# Design review of a nanobody against succinate dehydrogenase assembly factor 2

This site asks a binder to cover a largely helical surface on which a few hydrophobic side chains lie among lysines, carboxylates and amides. Burying nonpolar surface is generally favorable, but polar groups that lose their water need new partners, and here opposite charges sit close together. The target is mitochondrial succinate dehydrogenase assembly factor 2 from Rhabditomorpha.

Target sequence: MRFLSRECFDYPLLVCARLLYQSKKRGILENDILIGDFGDKYVNKMDRETLKAYDTLINGDIMEWDLYYYMSGKEEPPAEIANSSAFQLLKKFVDEREFAKTKNL

Starting nanobody (VHH) sequence: QVQLQESGGGLVQPGGSLRLSCAASGDVASIRDMGWYRQSPGKQRELVATIFSSGNTFHVYSVKGRFTISRENAKNAWYLQMNSLKPEDTGVYYCHAELRSGPSSWGQGTQVTVSS

The predicted pose of the binder on its target:
């Protein structure tokens, strides 16, 4: 069993460990970093409903490059993805990360 | 540009309640998401709750059931209702506006102190 945070209270510890692992193993470099860092920060803070939405988001039928374009704002996601609370939180994280990088230039 | 001003902080006993307010001015139509963050002494600023333009909300698990983020469109105001306060909730609370385009905005912060 992978390392799990004590803060994964609303969902089986095995699911949180799986999602943390899957967040870091996306298959394209940018998503390994962006989704991996997001997972490290937020998976252990999600309630059950948000964890289910996140599982659907990162393990669904979305191609990895499409997910990158949606979360980076380069392409508008379908309404189903755009309205996902997990996607909205991910998009917020990515936007805050990109703004912080710009500010340091 | 969006300017944010927090209010409603203070000193409260454990189990008490506070309601934080964030008033927005300027280009408020450009706001996509509003969030409340807190910074405890010696720790990094962390997200507490956010409300998205869709109306969806997210609360970190440690405050779920105790804190509620909301908005009042007529007043361009956002709120954090904080109930069942604990000493661990002590910190400076900031409102934050994520814009549809352009740099995000932060308020100046309001102190919340929960002390027995």
């Amino acid at each position: 069993m992978r390392f799990l945070s004590r803060e994964c209270f609303d969902y089986p510890l095995l699911v949180c460990a799986r999602l943390l692992y899957q967040s870091k193993k996306r298959g394209i470099l940018e998503n390994d970093i962006l989704i991996g860092d997001f997972g490290d920060k937020y998976v252990n803070k999600m309630d059950r409903e948000t964890l289910k939405a996140y599982d659907t988001l990162i393990n669904g039928d979305i191609m990895e490059w499409d997910l990158y374009y949606y979360m980076s704002g380069k392409e508008e996601p379908p309404a189903e993805i755009a309205n996902s609370s997990a996607f909205q939180l991910l998009k917020k994280f990515v936007d805050e990360r990109e703004f912080a990088k710009t500010k340091n230039l | 540009q969006v300017q944010l001003q927090e209010s409603g902080g203070g000193l409260v006993q454990p189990g008490g309640s506070l309601r934080l307010s964030c008033a927005a001015s300027g280009d408020v139509a450009s706001i996509r998401d509003m969030g409340w963050y807190r910074q405890s002494p010696g720790k990094q600023r962390e997200l507490v709750a956010t409300i998205f333009s869709s109306g969806n909300t997210f609360h970190v698990y440690s405050v779920k059931g105790r804190f509620t983020i909301s908005r009042e469109n007529a007043k361009n105001a956002w709120y954090l209702q904080m109930n069942s306060l604990k000493p661990e909730d002590t910190g400076v609370y900031y409102c934050h506006a994520e814009l549809r385009s352009g740099p995000s905005s932060w308020g100046q912060g309001t102190q919340v102190t929960v002390s027995s």

All structures and effects on binding described here are computed predictions, with no laboratory measurement behind them. Residues are numbered sequentially along each chain, without an antibody numbering scheme.

In the starting complex, the binder's CDR2 lies against target Gln88, Leu89 and Lys92, while CDR3 meets target Glu96 and Phe99. Binder Arg32, Glu46 and Lys64 form salt bridges with target Asp95, Lys45 and Asp47, respectively. Each variant is made from and compared with the best design so far, called the parent.

1. Model output for F58S shows greatly impaired binding to the target. In the parent, Phe58 of CDR2 rests against target Thr50 and Leu89, whereas the serine variant cannot be placed reliably. A small hydroxyl side chain presumably leaves that nonpolar surface uncovered. The parent stays.

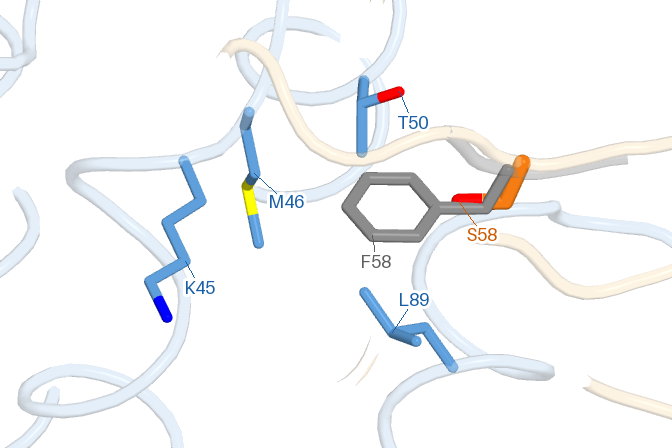
F58S overlaid on the parent's pose, with the old side chain gray, the new one orange, and target Lys45, Met46, Thr50 and Leu89 blue. Throughout, dashed lines are the polar contacts of just the one model drawn; only those that persist from model to model count as bonds in the text.

2. With S54N and L99E in place, the binder is predicted to outbind the parent. Ser54 of CDR2 hydrogen-bonds to target Gln88, and Asn54 keeps that partner while adding target Asn83. Position 99 of CDR3 makes no steady contact before or after, and binder Tyr61 trades contact with target Phe9 for Asp47. The added hydrogen bond is a plausible cause, though the replacements are not tested separately. Both are carried forward.

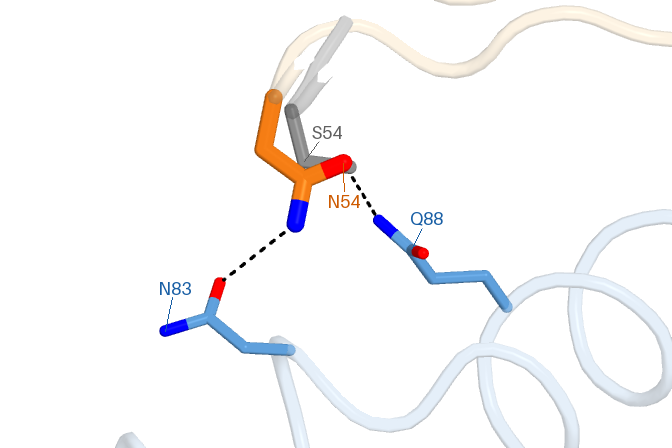
S54N beside target Asn83 and Gln88.

3. Under T50D and F58G, predicted binding is far worse. In this parent's CDR2, Thr50 lies against target Lys92, and Phe58 covers target Met46, Thr50 and Leu89. The variant has no dependable bound arrangement. Losing the ring and burying a carboxylate could each be costly, and neither replacement is kept.

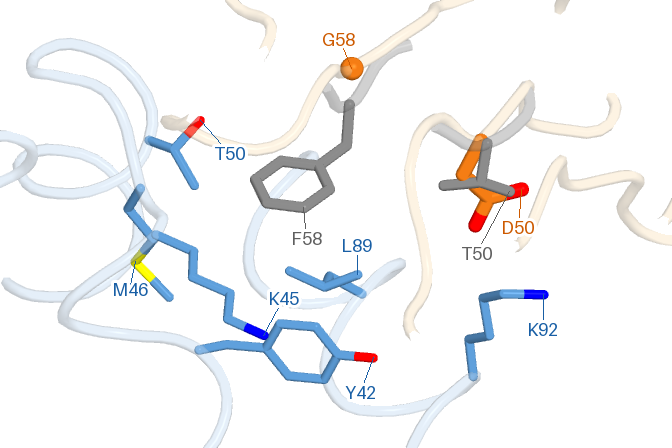
F58G and T50D overlaid on the parent's pose, with target Tyr42, Lys45, Met46, Thr50, Leu89 and Lys92.

4. For S104Y, the computed binding verdict is unfavorable. Ser104 of CDR3 only grazes target Phe99. Tyrosine lies against target Asp95, Glu96 and Phe99 and hydrogen-bonds to the backbone of both acidic residues. These richer contacts do not explain the decline, and the parent is retained.

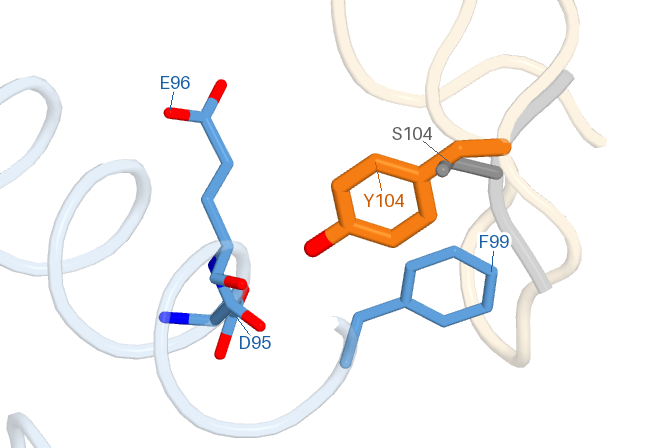
S104Y beside target Asp95, Glu96 and Phe99.

5. For the variant with F58H and S104R, binding is expected to deteriorate sharply. Binder Phe58 covers target Met46, Thr50 and Leu89 in the parent, and binder Ser104 brushes target Phe99, but the variant's contacts are too uncertain to describe. Histidine's smaller, more polar ring may suit the patch poorly, although the arginine could also contribute. Both are dropped.

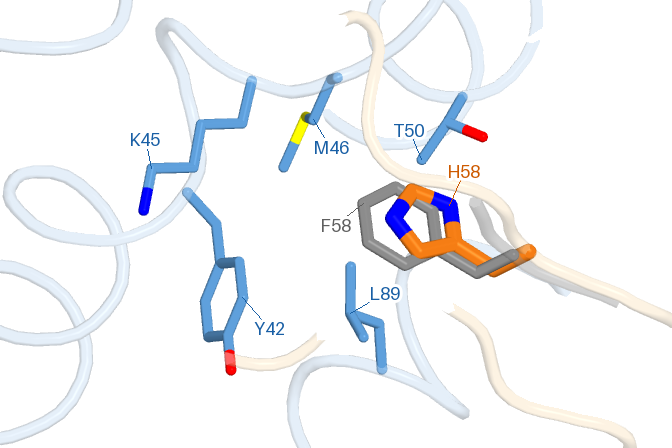
F58H among target Tyr42, Lys45, Met46, Thr50 and Leu89.

6. Within the binder, R32K greatly decreases predicted affinity. Arg32 of CDR1 forms a salt bridge with target Asp95 despite sitting near the positive target Lys91. With lysine, no convincing complex emerges. Since the charge is unchanged, the reach and hydrogen-bonding geometry of the guanidinium group probably matter, and arginine stays.

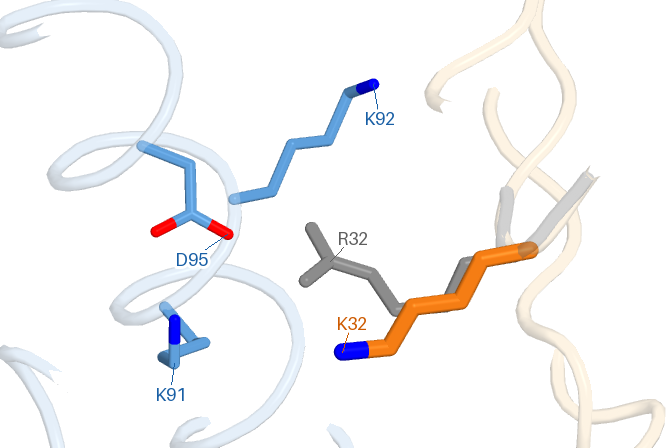
R32K overlaid on the parent's pose, with target Lys91, Lys92 and Asp95.

7. Model output for F52Y with H96K indicates impaired binding. Phe52 of CDR2 nestles against target Gln88, Leu89 and Lys92. Tyrosine keeps the Gln88 contact and hydrogen-bonds to the Leu89 backbone, but loses Lys92. In CDR3, His96 only skims target Lys92 and Glu96, whereas Lys96 forms a salt bridge with that glutamate. Elsewhere, binder Tyr61 loses its packing against target Lys45, and binder Glu98 no longer has its charge near target Asp95. The polar gains apparently fail to repay the lost packing, and the parent stands.

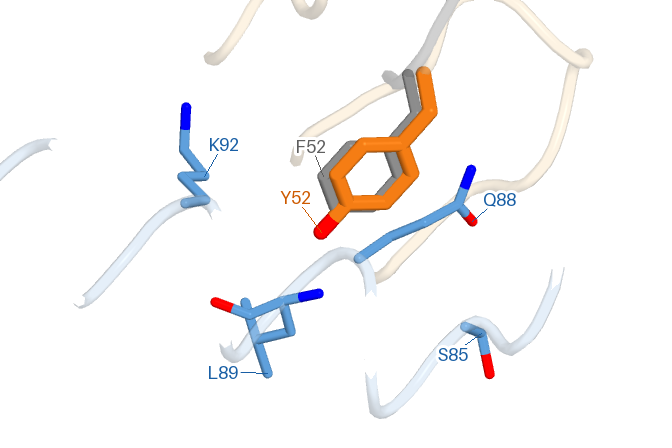
F52Y beside target Ser85, Gln88, Leu89 and Lys92.

8. With N54Q in place, the binder is predicted to underperform the parent by a wide margin. Binder Asn54 hydrogen-bonds to target Asn83 and Gln88, while the glutamine variant has no trustworthy placement. The extra methylene may carry the same amide beyond its partners. Asparagine is kept.

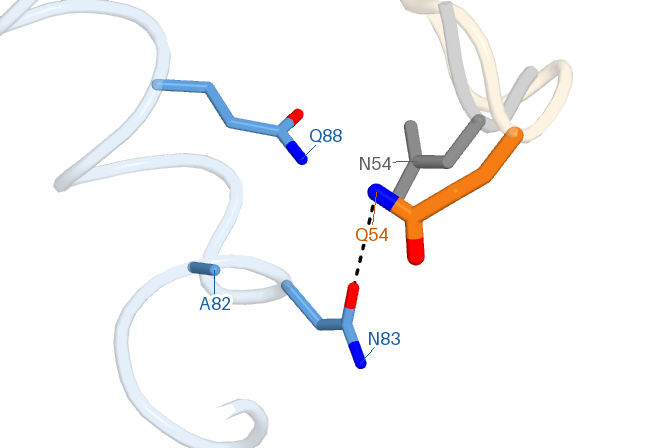
N54Q beside target Ala82, Asn83 and Gln88.

9. Under F58Y, modelled binding is far worse. The replacement adds only a hydroxyl to the binder ring that covers target Met46, Thr50 and Leu89, yet the binding mode becomes uncertain. There may be neither room nor a hydrogen-bond partner for that group, and phenylalanine remains.

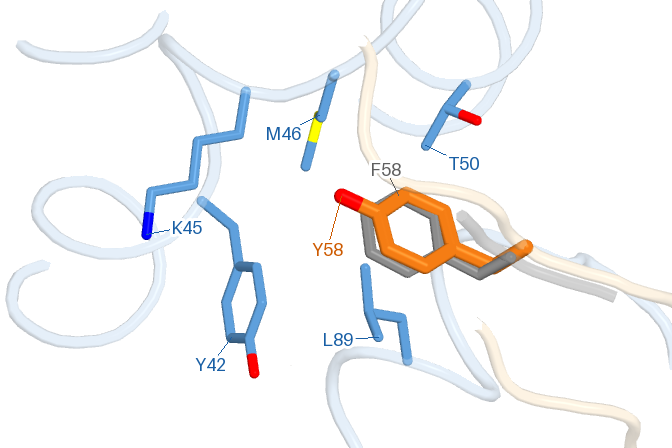
F58Y among target Tyr42, Lys45, Met46, Thr50 and Leu89.

10. For F52Y alone, the predicted verdict is strongly unfavorable. The fit of binder Phe52 against target Gln88, Leu89 and Lys92 gives way to a poorly defined complex, suggesting that this ring also tolerates a hydroxyl badly. The milder loss in variant 7 implies that H96K partly compensates there, perhaps through its salt bridge. The parent is unchanged.

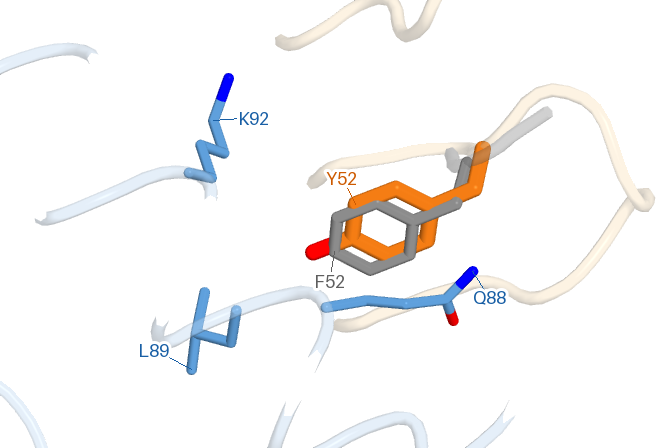
F52Y overlaid on the parent's pose, with target Gln88, Leu89 and Lys92.

11. For the S104D variant, binding is expected to deteriorate. Binder Ser104 grazes target Phe99, and aspartate makes only faint contact with target Glu96 and Phe99. Binder Tyr61 regains target Phe9, but placing a negative charge beside an acidic stretch of helix plausibly costs more. The replacement is discarded.

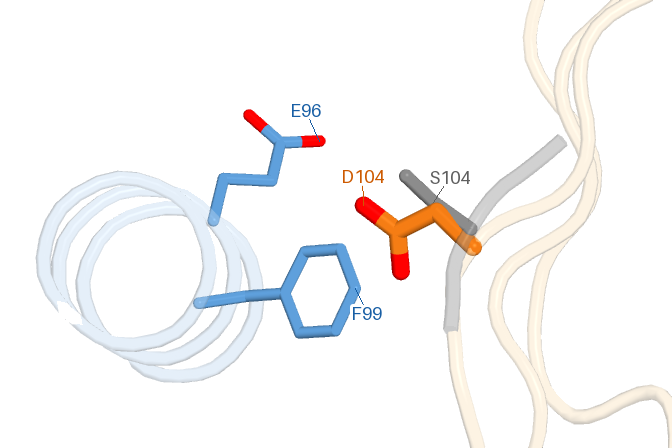
S104D beside target Glu96 and Phe99.

12. Within the binder, S104A leaves predicted affinity about the same. Alanine brushes target Phe99 just as serine does, so the hydroxyl seems to contribute little. The parent keeps serine.

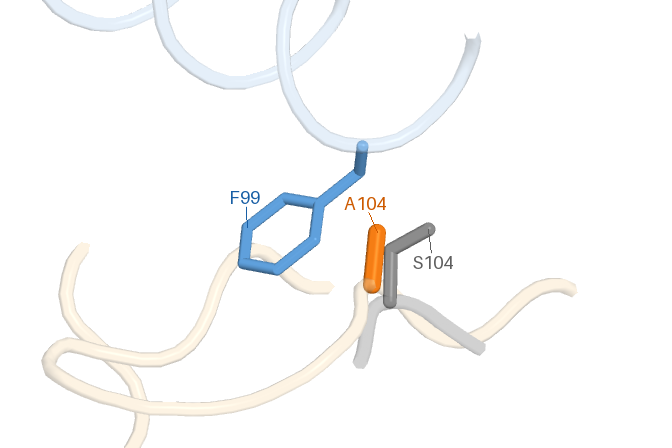
S104A beside target Phe99.

13. Model output for T50K shows severely impaired binding. Binder Thr50 sits against target Lys92, and the lysine variant cannot be positioned with confidence. A long, positive side chain could both crowd and repel the target lysine. Threonine stays.

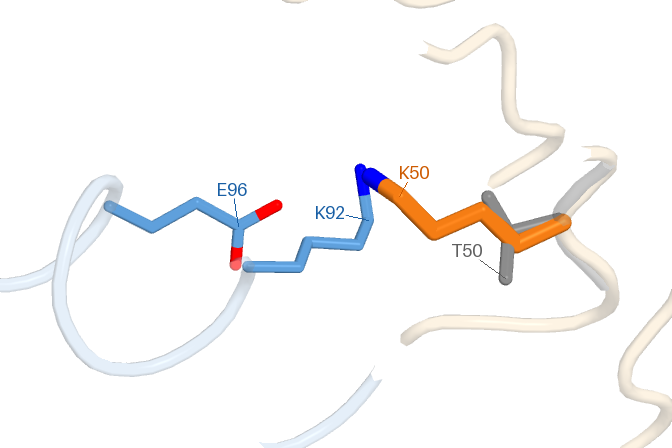
T50K overlaid on the parent's pose, with target Lys92 and Glu96.

14. With F58I in place, the binder is predicted to fall far short of the parent. Isoleucine keeps the phenylalanine's contact with target Leu89 and picks up Ser85, but loses target Met46 and Thr50. Binder Tyr61 also stops resting against target Lys45 and Asp47. The branched side chain seems unable to span the patch as a flat ring does, and it is not adopted.

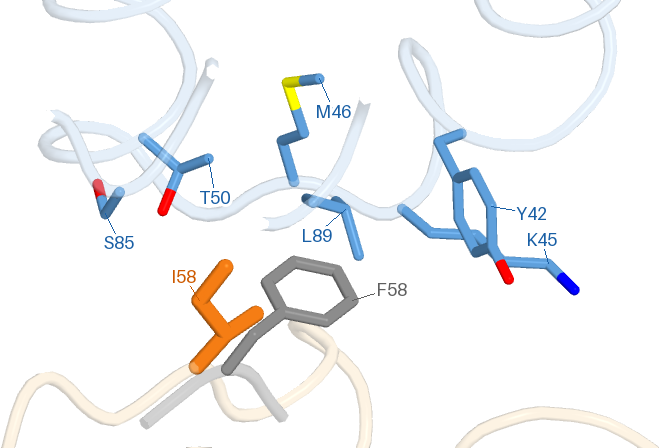
F58I among target Tyr42, Lys45, Met46, Thr50, Ser85 and Leu89.

15. Under S104N, computed binding is essentially unaffected. Binder Asn104 meets target Phe99 more fully than serine does, but the cost of partly desolvating an amide may cancel the benefit. The parent is retained.

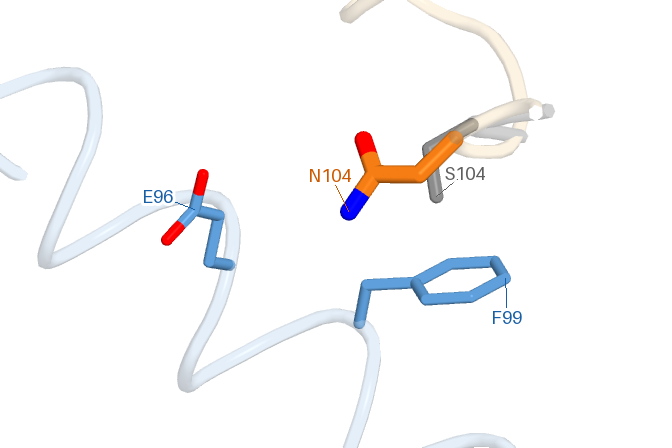
S104N beside target Glu96 and Phe99.

16. For T50H, the modelled verdict is strongly unfavorable. Histidine contacts target Lys92 as threonine does, but binder Phe58 loses target Met46. Binder Arg32 and Glu98 also no longer sit near the like charges of target Lys91 and Asp95. That relief would ordinarily help, so the bulkier ring may be unsettling the interface as a whole. Threonine is kept.

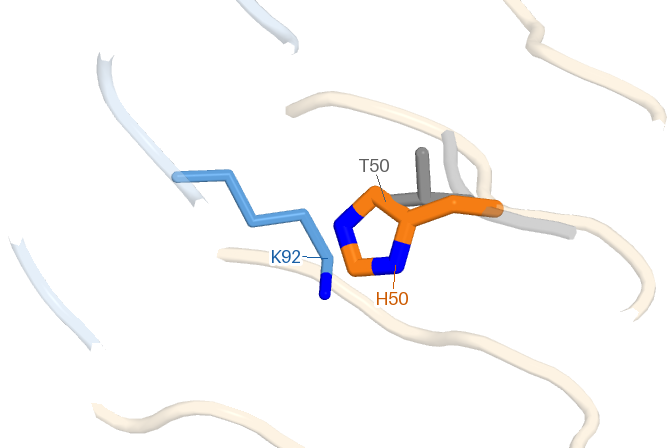
T50H beside target Lys92.

17. For the F58L variant, binding is expected to deteriorate greatly. Where binder Phe58 spans target Met46, Thr50 and Leu89, leucine yields no reliable complex. As with isoleucine, hydrophobicity without the ring's shape appears insufficient, and the parent stands.

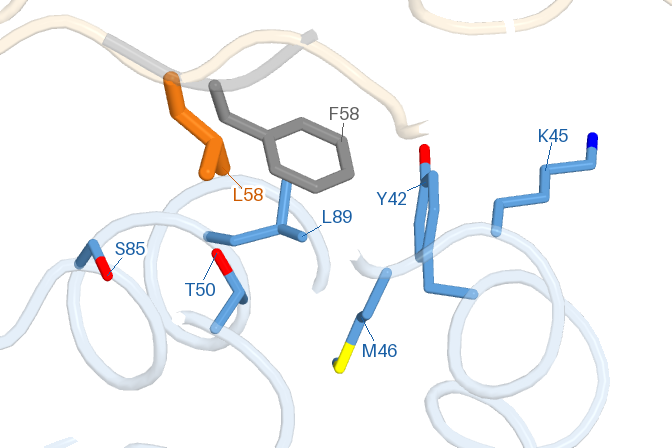
F58L among target Tyr42, Lys45, Met46, Thr50, Ser85 and Leu89.

18. Within the binder, S104I increases predicted affinity. Serine's glancing touch on target Phe99 becomes fuller packing against target Glu96 and Phe99, and binder Tyr61 regains target Phe9. A medium-sized nonpolar side chain probably suits the phenyl ring and the glutamate's methylenes, without tyrosine's bulk or the polarity of aspartate and asparagine. This variant becomes the parent.

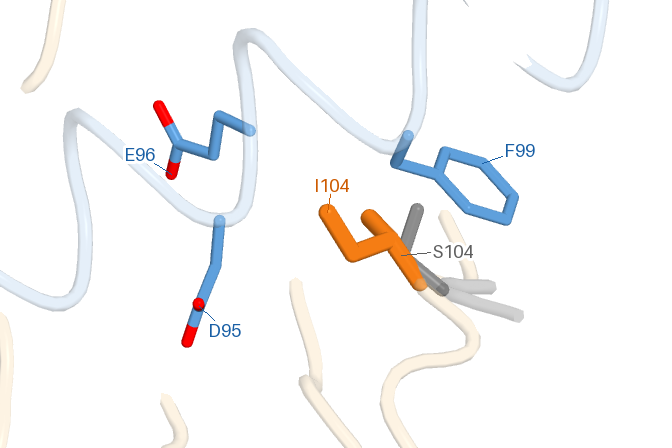
S104I beside target Asp95, Glu96 and Phe99.

19. Model output for E98L shows improved binding. Glu98 of CDR3 lies against target Asp95, bringing negative charges together, whereas Leu98 rests on target Lys92. Binder Tyr37 switches from packing against that lysine to hydrogen-bonding with it, and binder Tyr61 adds contact with target Glu7. The gain plausibly combines relief of repulsion with burial of the lysine's hydrocarbon stem. The replacement is carried forward.

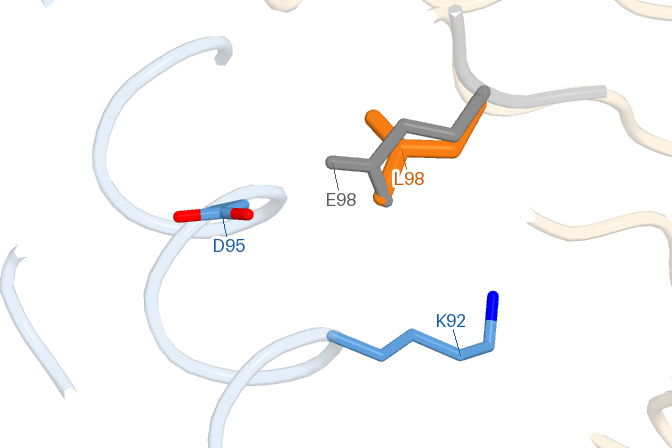
E98L beside target Lys92 and Asp95.

Variant 19 is the best design overall, carrying S54N, E98L, L99E and S104I. It is predicted to bind far better than the starting nanobody, and its interface is modelled with confidence.

Final sequence: QVQLQESGGGLVQPGGSLRLSCAASGDVASIRDMGWYRQSPGKQRELVATIFSNGNTFHVYSVKGRFTISRENAKNAWYLQMNSLKPEDTGVYYCHALERSGPISWGQGTQVTVSS

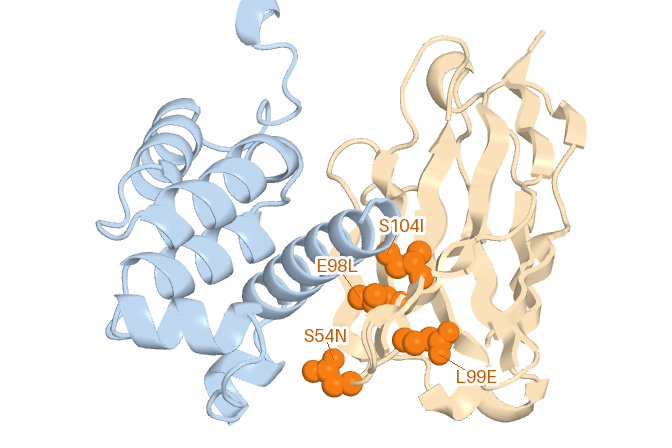
The whole final complex, with the target pale blue, the binder pale orange, and the side chains that differ from the start as orange spheres.

The predictions favor a closely fitted CDR2 in the binder. They call for phenylalanine at 58 to span target Met46, Thr50 and Leu89, and phenylalanine at 52 against target Gln88, Leu89 and Lys92. Compact, neutral threonine suits binder position 50, and asparagine at 54 appears to have the reach for target Asn83 and Gln88. In CDR1, arginine at 32 is strongly preferred to lysine opposite target Asp95. Framework residues Tyr37, Glu46, Leu47, Val60, Tyr61 and Lys64 extend the modelled interface, though no variant tests them.

In CDR3, the predictions favor aliphatic side chains, with leucine at 98 on target Lys92 and isoleucine at 104 on target Glu96 and Phe99. They argue against acidic residues at either binder position, tyrosine at 52, 58 or 104, smaller or aliphatic residues at 58, a longer amide at 54, and added bulk or charge at 50.